# Reading an antibody interface on PSF1

A proline in a loop between two helices marks this site on the probable DNA replication complex GINS protein PSF1 of Dictyostelium discoideum. The binder is an antibody Fv. All structures here are computed, so read every effect on binding as a prediction rather than a measurement.

Target: MFTKTAIELIKELRGTDSIPHYNDTSIKATIDEMIALYEDLIKTITEHKEQKKEPFYLQHAITFHNSINRDKRCILAYLNERLNRIKEYRWSSGQSLLPDQLKERLSQNEIQFFSEYDKILTEYNSKVGLDLTIDPQPPKELYIEVRVIKELGEVVLNSGCTVNLNLNTTHFLKRSDITNLVKNGSLEHII

Starting antibody: VH: QVQLVQSGAEVKKPGASVKVSCKAFGYTFTGYYMHWVRQAPGQGLEWVGWIYPNSGYTKYAQKFQGRVTMTRDTSISTAYMELSRLRSDDTAVYYCARLGDSYRSSGFYFDYWGQGTMVTVSS VL: DIQMTQSPSSVSASVGDRVTIACRASQSISNYLNWYQQRPGKAPQLLIYAASSLQSGVPSRFSGSGSGTDFTLTINSLQPEDFATYYCQQYYSTPYTFGGGTKLEIK

The two are predicted to dock like this:
Amino acid sequence: MFTKTAIELIKELRGTDSIPHYNDTSIKATIDEMIALYEDLIKTITEHKEQKKEPFYLQHAITFHNSINRDKRCILAYLNERLNRIKEYRWSSGQSLLPDQLKERLSQNEIQFFSEYDKILTEYNSKVGLDLTIDPQPPKELYIEVRVIKELGEVVLNSGCTVNLNLNTTHFLKRSDITNLVKNGSLEHII
Amino acid sequence: QVQLVQSGAEVKKPGASVKVSCKAFGYTFTGYYMHWVRQAPGQGLEWVGWIYPNSGYTKYAQKFQGRVTMTRDTSISTAYMELSRLRSDDTAVYYCARLGDSYRSSGFYFDYWGQGTMVTVSS
Amino acid sequence: DIQMTQSPSSVSASVGDRVTIACRASQSISNYLNWYQQRPGKAPQLLIYAASSLQSGVPSRFSGSGSGTDFTLTINSLQPEDFATYYCQQYYSTPYTFGGGTKLEIK
Repeated sequence: MFTKTAIELIKELRGTDSIPHYNDTSIKATIDEMIALYEDLIKTITEHKEQKKEPFYLQHAITFHNSINRDKRCILAYLNERLNRIKEYRWSSGQSLLPDQLKERLSQNEIQFFSEYDKILTEYNSKVGLDLTIDPQPPKELYIEVRVIKELGEVVLNSGCTVNLNLNTTHFLKRSDITNLVKNGSLEHII
Repeated sequence: QVQLVQSGAEVKKPGASVKVSCKAFGYTFTGYYMHWVRQAPGQGLEWVGWIYPNSGYTKYAQKFQGRVTMTRDTSISTAYMELSRLRSDDTAVYYCARLGDSYRSSGFYFDYWGQGTMVTVSS
Repeated sequence: DIQMTQSPSSVSASVGDRVTIACRASQSISNYLNWYQQRPGKAPQLLIYAASSLQSGVPSRFSGSGSGTDFTLTINSLQPEDFATYYCQQYYSTPYTFGGGTKLEIK
């Protein structure tokens, strides 16, 4: 009953390995449902506070609260997955331009997101002197945040820098300097 | 596995309408755009338009705007193209073609085609 | 509309030959170009997408190159099954447009 429209948004993404048309209608319908559920939740709480003894008021309030949260999570997951697919498209295509078939599927905000993402990649590629999207998988980050899992003490990195890698401390380090330490379990990548 | 099966050949007079069907098998019909492409005898390929079966949204080439209507019935995984006010230069093989795309491969291409439907417009 | 011009319109060649087919767009289309092969009486089949990416199952003797406005399809060491008509197609902007085709015939 509740959250049906929100679940169908997620099913749409699961049904394809592409970027489907932005479902503005279902997003608006889900937001309208959340607003209606919020109004019902407030009414239920207000009637209980005014010492009206409604049977099952707690059950109704819990149901409204859980349904609102489920709708919210579904919308955020839908939007985030679409953005991830847009980013991956930029990497796989290597192109700064969107073809019409894809552009017509995206919201205006998603088109703007692609444009800003492209600017970041183009500026980075210019400074490095190569196009990172031509053949290899994109590097995830040049620097990553890591937590020390095994006490290492003072370590000299490949760059010649010395760092103190004490147990349970966190550091922002160049991925190339610490790849082996992450592989062997001495450091844990913090996402 | 993926297969598109079109309706049979049609012979029509100028001014009539024709409706070609395209039934999809072996994939989630609503998850892929369906395009229509035609080929006049001895000629090249010409894009007519697309429909997105999930929403029913369509886009037509300007040349066909006002004469073509694309529809679908998701309960039987079938797309339709109707072309009205037929002229002799509408004589062609009409193909349905699935638009294959993946955000991982970045390609947009017709990966599966129907067998084609010959539409002949003659007086 | 983006016009696609193919050259030559036909080619006669022998098994084992190397053939190059050209395709020119009336404006830049980045690499948003496909190549299709069509055998007589059959629907077209995809060979190459994104100008140079080989579709799964297509023999490595096929290759594509180009970006912007000028593109080529190259067939190294022709086989008997390669005698067909070849079409380029841009997918940058609707309406999608095809080249006029290149018919590859046995010499």

Numbering is sequential along each chain. Antibody residues are marked heavy or light, and all others are the target's. Each variant is compared with the parent sequence, the best design so far.

## 1. Heavy Y57G + light S30Y

What happens if heavy Y57 gives up its ring, which rests on target H21, while light S30, grazing Q95 and L97, gains one? Predicted binding is about unchanged, so the parent sequence stays. Light Y30 lies against Q95 and L97, but heavy G57 loses H21 and light Y32 loses some contacts, so gains and losses may cancel.

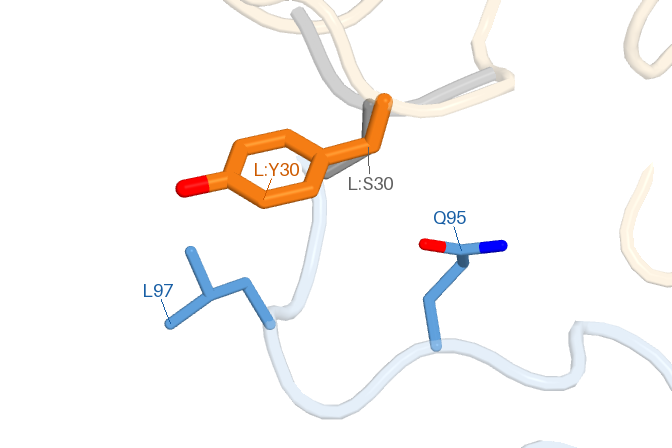
Light S30Y beside target Q95 and L97, with the old side chain gray, the new one orange and target residues blue. Each close-up shows one of several predicted models, with close polar atoms joined by dashes; the text goes by what most predictions agree on, which may be fewer bonds.

## 2. Heavy Y57G + heavy S105E

What if the same ring leaves H21 and heavy S105, which brushes target S92, becomes acidic? The predicted effect is probably negative. The glutamate still only brushes S92, and heavy K59 stops packing against E104. The added charge finds no partner, which may make it a liability.

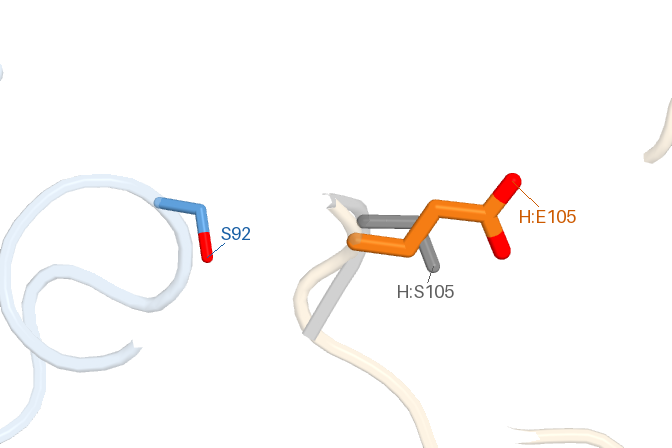
Heavy S105E beside target S92.

## 3. Heavy Y57G + light S28D

Suppose the loss of the ring on H21 comes with an acid at light S28, which has no lasting target contact? This variant scores level with the parent sequence. Neither new residue engages the target, suggesting that the heavy Y57 contact is dispensable.

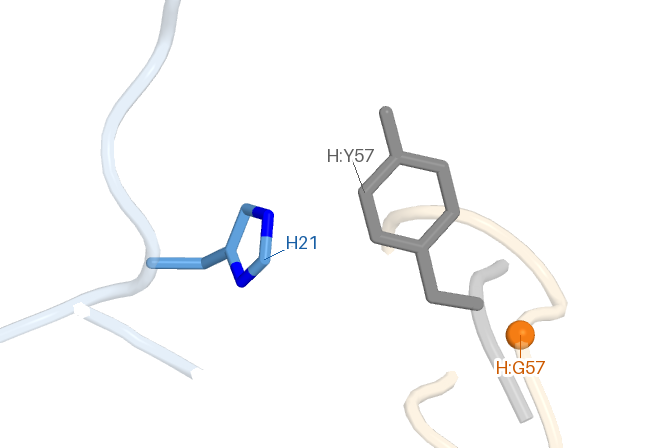
Heavy Y57G beside target H21.

## 4. Heavy Y57G + heavy G107A

Does it matter if that ring on H21 goes while heavy G107, clear of the target, gains a methyl group? Predicted binding is essentially unchanged, and the starting antibody remains the parent sequence. The alanine makes no stable contact, so it probably has little to contribute.

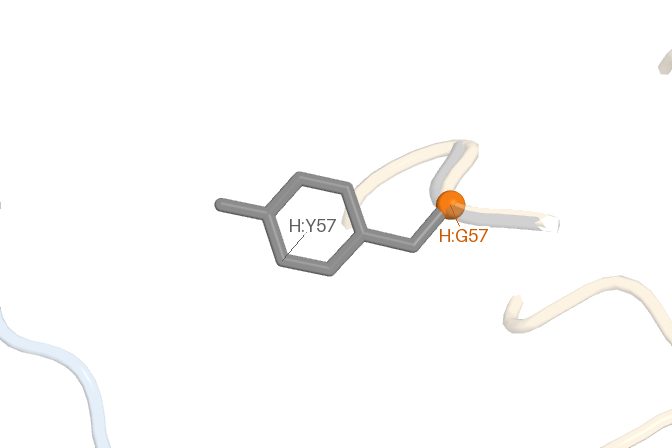
Heavy Y57G, with the old binder laid onto the new pose.

## 5. Heavy Y57G + light S30G

What follows when glycine replaces both heavy Y57, on H21, and light S30, at the edge of Q95 and L97? Predicted binding is improved, and this becomes the parent sequence.

Light G30 only grazes Q95, but the pose shifts. Light N31 hydrogen-bonds to the S93 backbone, the heavy S106 backbone bonds to Y89, and heavy W50 replaces heavy K59 in packing against E104. Light Y32 loses its bond to Y89. Glycine may let the light loop settle more comfortably, although both new bonds also appear in variant 1 and cannot alone explain the gain.

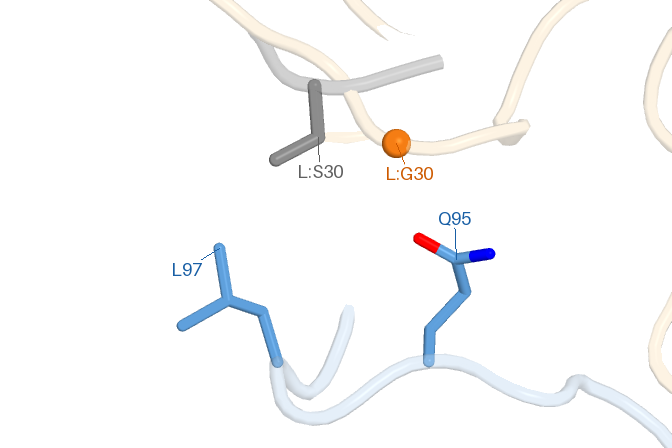
Light S30G beside target Q95 and L97.

## 6. Heavy Y52H + light G30S

With heavy Y52 just reaching H21 and light G30 just reaching Q95, how do histidine and serine compare? The variant scores far below the parent sequence. The histidine rests on H21 and the serine hydrogen-bonds to Q95, but the pose moves, breaking the bonds from heavy S106 to Y89 and from light N31 to S93 and Q95. Those losses likely outweigh the local gains.

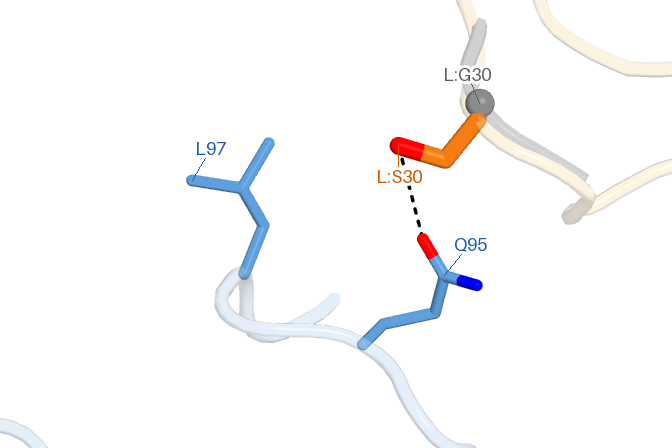
Light G30S near target Q95 and L97, with the old binder laid onto the new pose.

## 7. Light G30S + light Y32W

Light Y32 covers Q95, L97 and P99 and hydrogen-bonds to the L97 backbone, so what does tryptophan do there, with serine back beside Q95? Predicted binding is reduced. The larger ring adds L98 but loses the backbone bond. Serine again bonds to Q95 in a shifted pose, and the bonds to Y89 and S93 again break. Either mutation could be responsible.

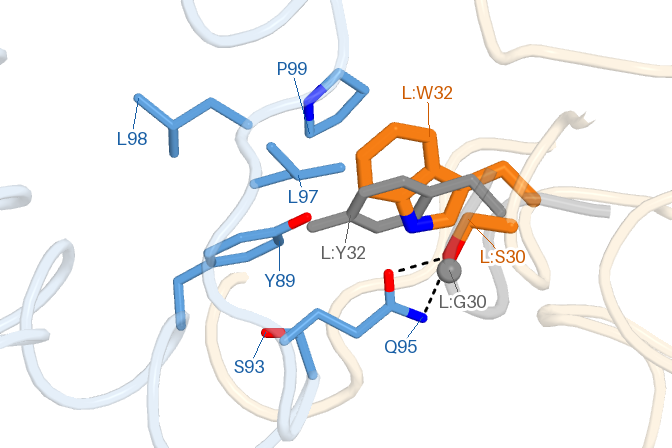
Light G30S + Y32W among target Y89, S93, Q95, L97, L98 and P99.

## 8. Light G30T

What does threonine alone do in place of light G30, which skims Q95? The predicted effect is slightly negative. Threonine presses against Q95, while the light N31 backbone loses its bond to that residue. This single mutation suggests that backbone freedom matters more here than side-chain contact.

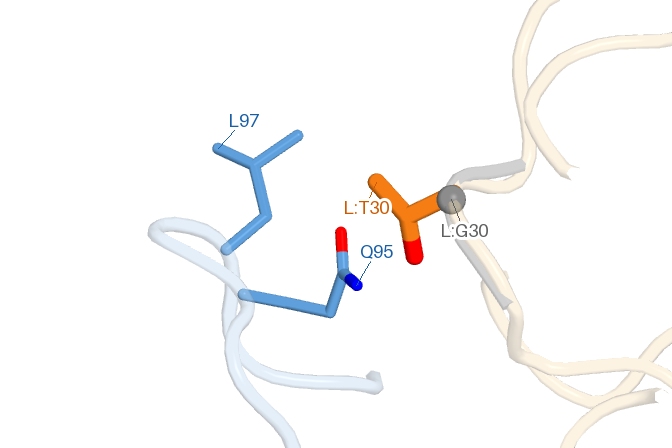
Light G30T near target Q95 and L97, with the old binder laid onto the new pose.

## 9. Heavy L99Q + heavy R104K

What if heavy L99, lying on Q101, turns polar, and heavy R104, salt-bridged to D17, becomes lysine? Predicted binding is about unchanged, and neither mutation is kept. Glutamine hydrogen-bonds to Q101, whereas the shorter lysine loses the salt bridge. One may offset the other.

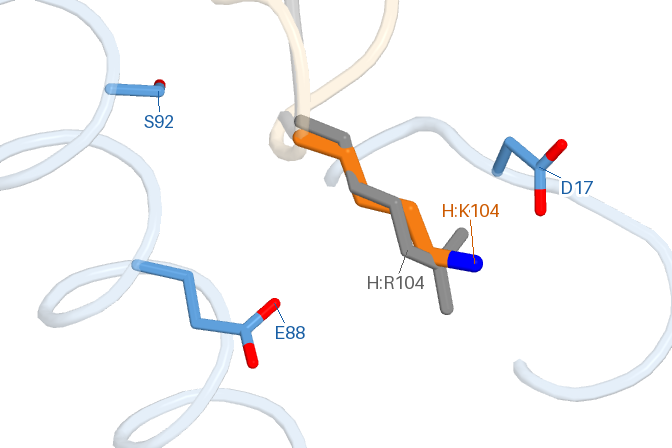
Heavy R104K near target D17, E88 and S92.

## 10. Heavy L99Q + heavy S106A + light T94Y + light Y96W

Heavy L99 rests on Q101, heavy S106 sits against Y89, S92 and S93, light T94 bonds to D100, and light Y96 bonds to the Q101 backbone. What comes of changing them together? The variant scores above the parent sequence and replaces it.

Light Y94 keeps its backbone bond to D100, spreads over D100, Q101 and E104, and hydrogen-bonds to E104. Heavy Q99 bonds to Q101 while light W96 leans on it. Heavy A106 keeps the same neighbors but loses the backbone bond to Y89. Broader coverage around Q101 plausibly helps, though no mutation can be credited alone.

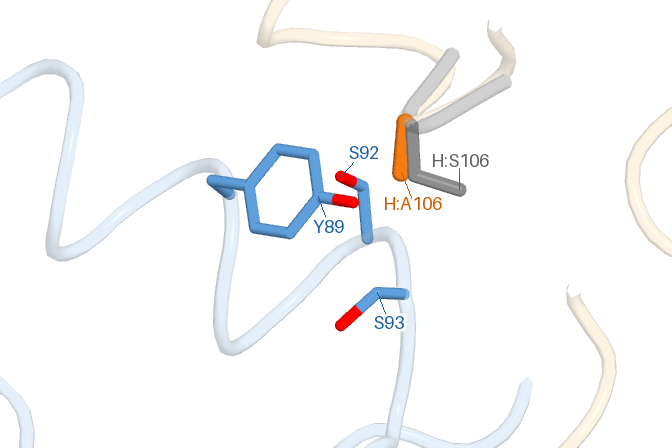
Heavy S106A beside target Y89, S92 and S93.

## 11. Heavy Y33N + heavy A106F + light Y32H + light Y91L + light S93R

Heavy Y33 contacts H21, Q101 and R105, and heavy A106 meets Y89, S92 and S93. Light Y32 lies along the loop from Q95 to P99, light Y91 grazes P99, and light S93 bonds to D100. How does the interface respond to replacing them all? Predicted binding is greatly reduced.

Heavy N33 hardly reaches Q101, heavy F106 retains only S92, and light H32 bonds to Y89 instead of L97. Light R93 forms a salt bridge with D100 but approaches the positive K103. Heavy Y103 loses its bond to S92, and heavy R104 its bridge to D17. Lost aromatic packing and crowding at the helix may both contribute.

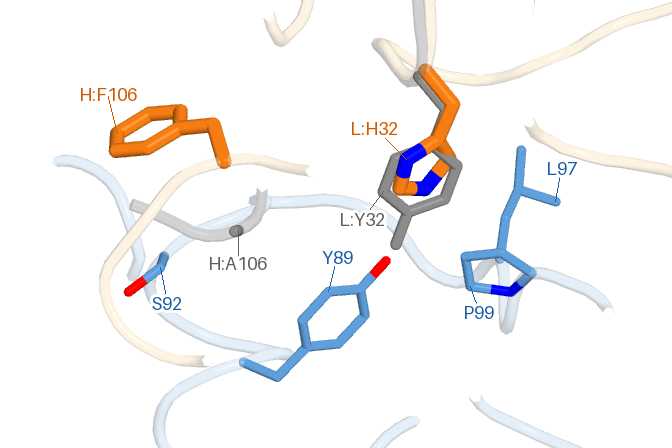
Light Y32H + heavy A106F near target Y89, S92, L97 and P99, with the old binder laid onto the new pose.

## 12. Heavy G100V + heavy S105N + light S28D + light A50K + light Q55E

What happens at positions with no lasting target contact beyond heavy S105 brushing S92? The predicted effect is slightly positive, and all these mutations enter the parent sequence. Light K50 hydrogen-bonds to the S92 backbone, and light Y92 gains contact with L98. The other new residues touch the target faintly or not at all. Lysine's reach is a plausible cause, but it is not isolated.

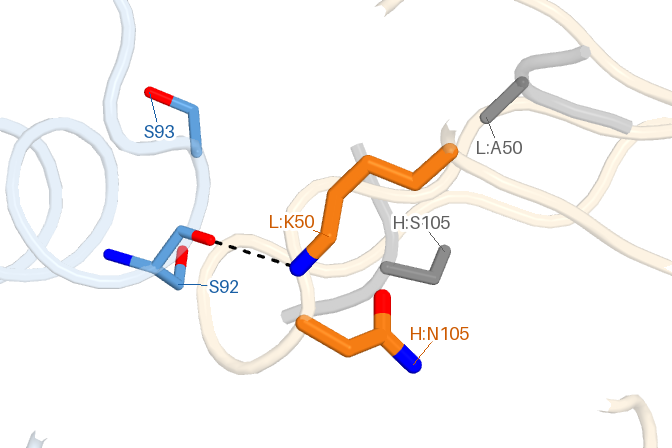
Light A50K + heavy S105N beside target S92 and S93.

## 13. Light K50R + light E55Q

What if arginine replaces light K50 at the S92 backbone, while light E55, off the interface, reverts? The variant scores about the same and is not kept. Arginine makes the same bond, suggesting that either long, basic donor serves.

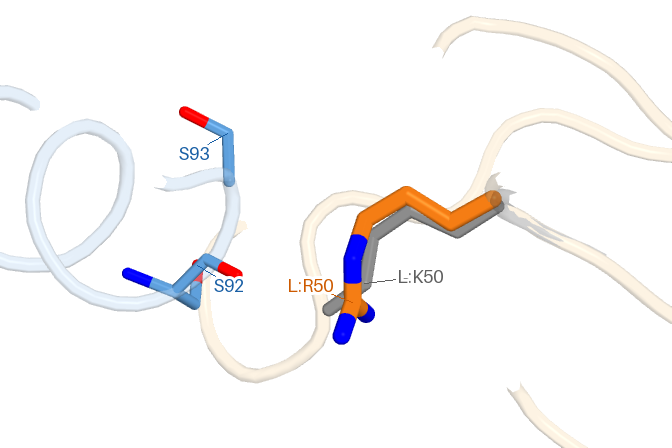
Light K50R beside target S92 and S93.

## 14. Light Y92F

Light Y92 lies across L97, L98 and P99 and pairs its backbone with that of D100, so what does removing its hydroxyl do? Predicted binding is about unchanged, and the parent sequence stays. Phenylalanine retains L97, P99 and the backbone bond, so the ring and main chain probably do most of the work.

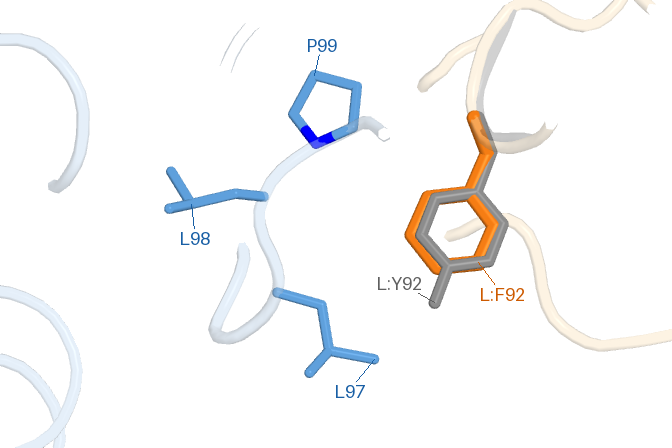
Light Y92F near target L97, L98 and P99, with the old binder laid onto the new pose.

## What this target wants

The best design is variant 12, which also carries the mutations of variants 5 and 10. Its predicted binding is greatly improved over the start, and its interface is modeled with confidence.

Final antibody: VH: QVQLVQSGAEVKKPGASVKVSCKAFGYTFTGYYMHWVRQAPGQGLEWVGWIYPNSGGTKYAQKFQGRVTMTRDTSISTAYMELSRLRSDDTAVYYCARQVDSYRNAGFYFDYWGQGTMVTVSS VL: DIQMTQSPSSVSASVGDRVTIACRASQDIGNYLNWYQQRPGKAPQLLIYKASSLESGVPSRFSGSGSGTDFTLTINSLQPEDFATYYCQQYYSYPWTFGGGTKLEIK

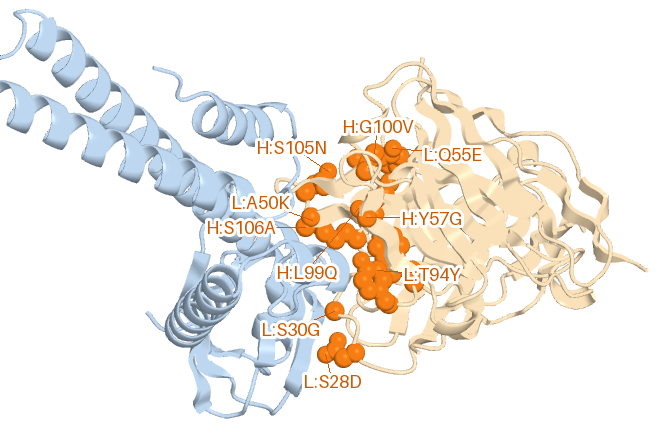
The final complex, with the target pale blue, the binder pale orange and side chains that differ from the start as orange spheres.

The predictions favor aromatic rings along the target loop from Q95 to P99: tyrosine at light 32, and tyrosine or phenylalanine at light 92. Around D100, Q101, E104 and R105, they favor rings at heavy 33, light 94 and light 96, alongside polar partners at heavy 99 and light 93. Heavy Y103, never mutated, spans the D17 loop and the helix bearing R85 and E88. Salt bridges join heavy R104 to D17, heavy D101 to R105, and heavy K59 to E104.

They also favor glycine at light 30 and, less certainly, a small residue at heavy 106 and a long basic one at light 50. They argue against stripping several interface tyrosines at once, and against gaining a local contact at the cost of neighboring backbone hydrogen bonds.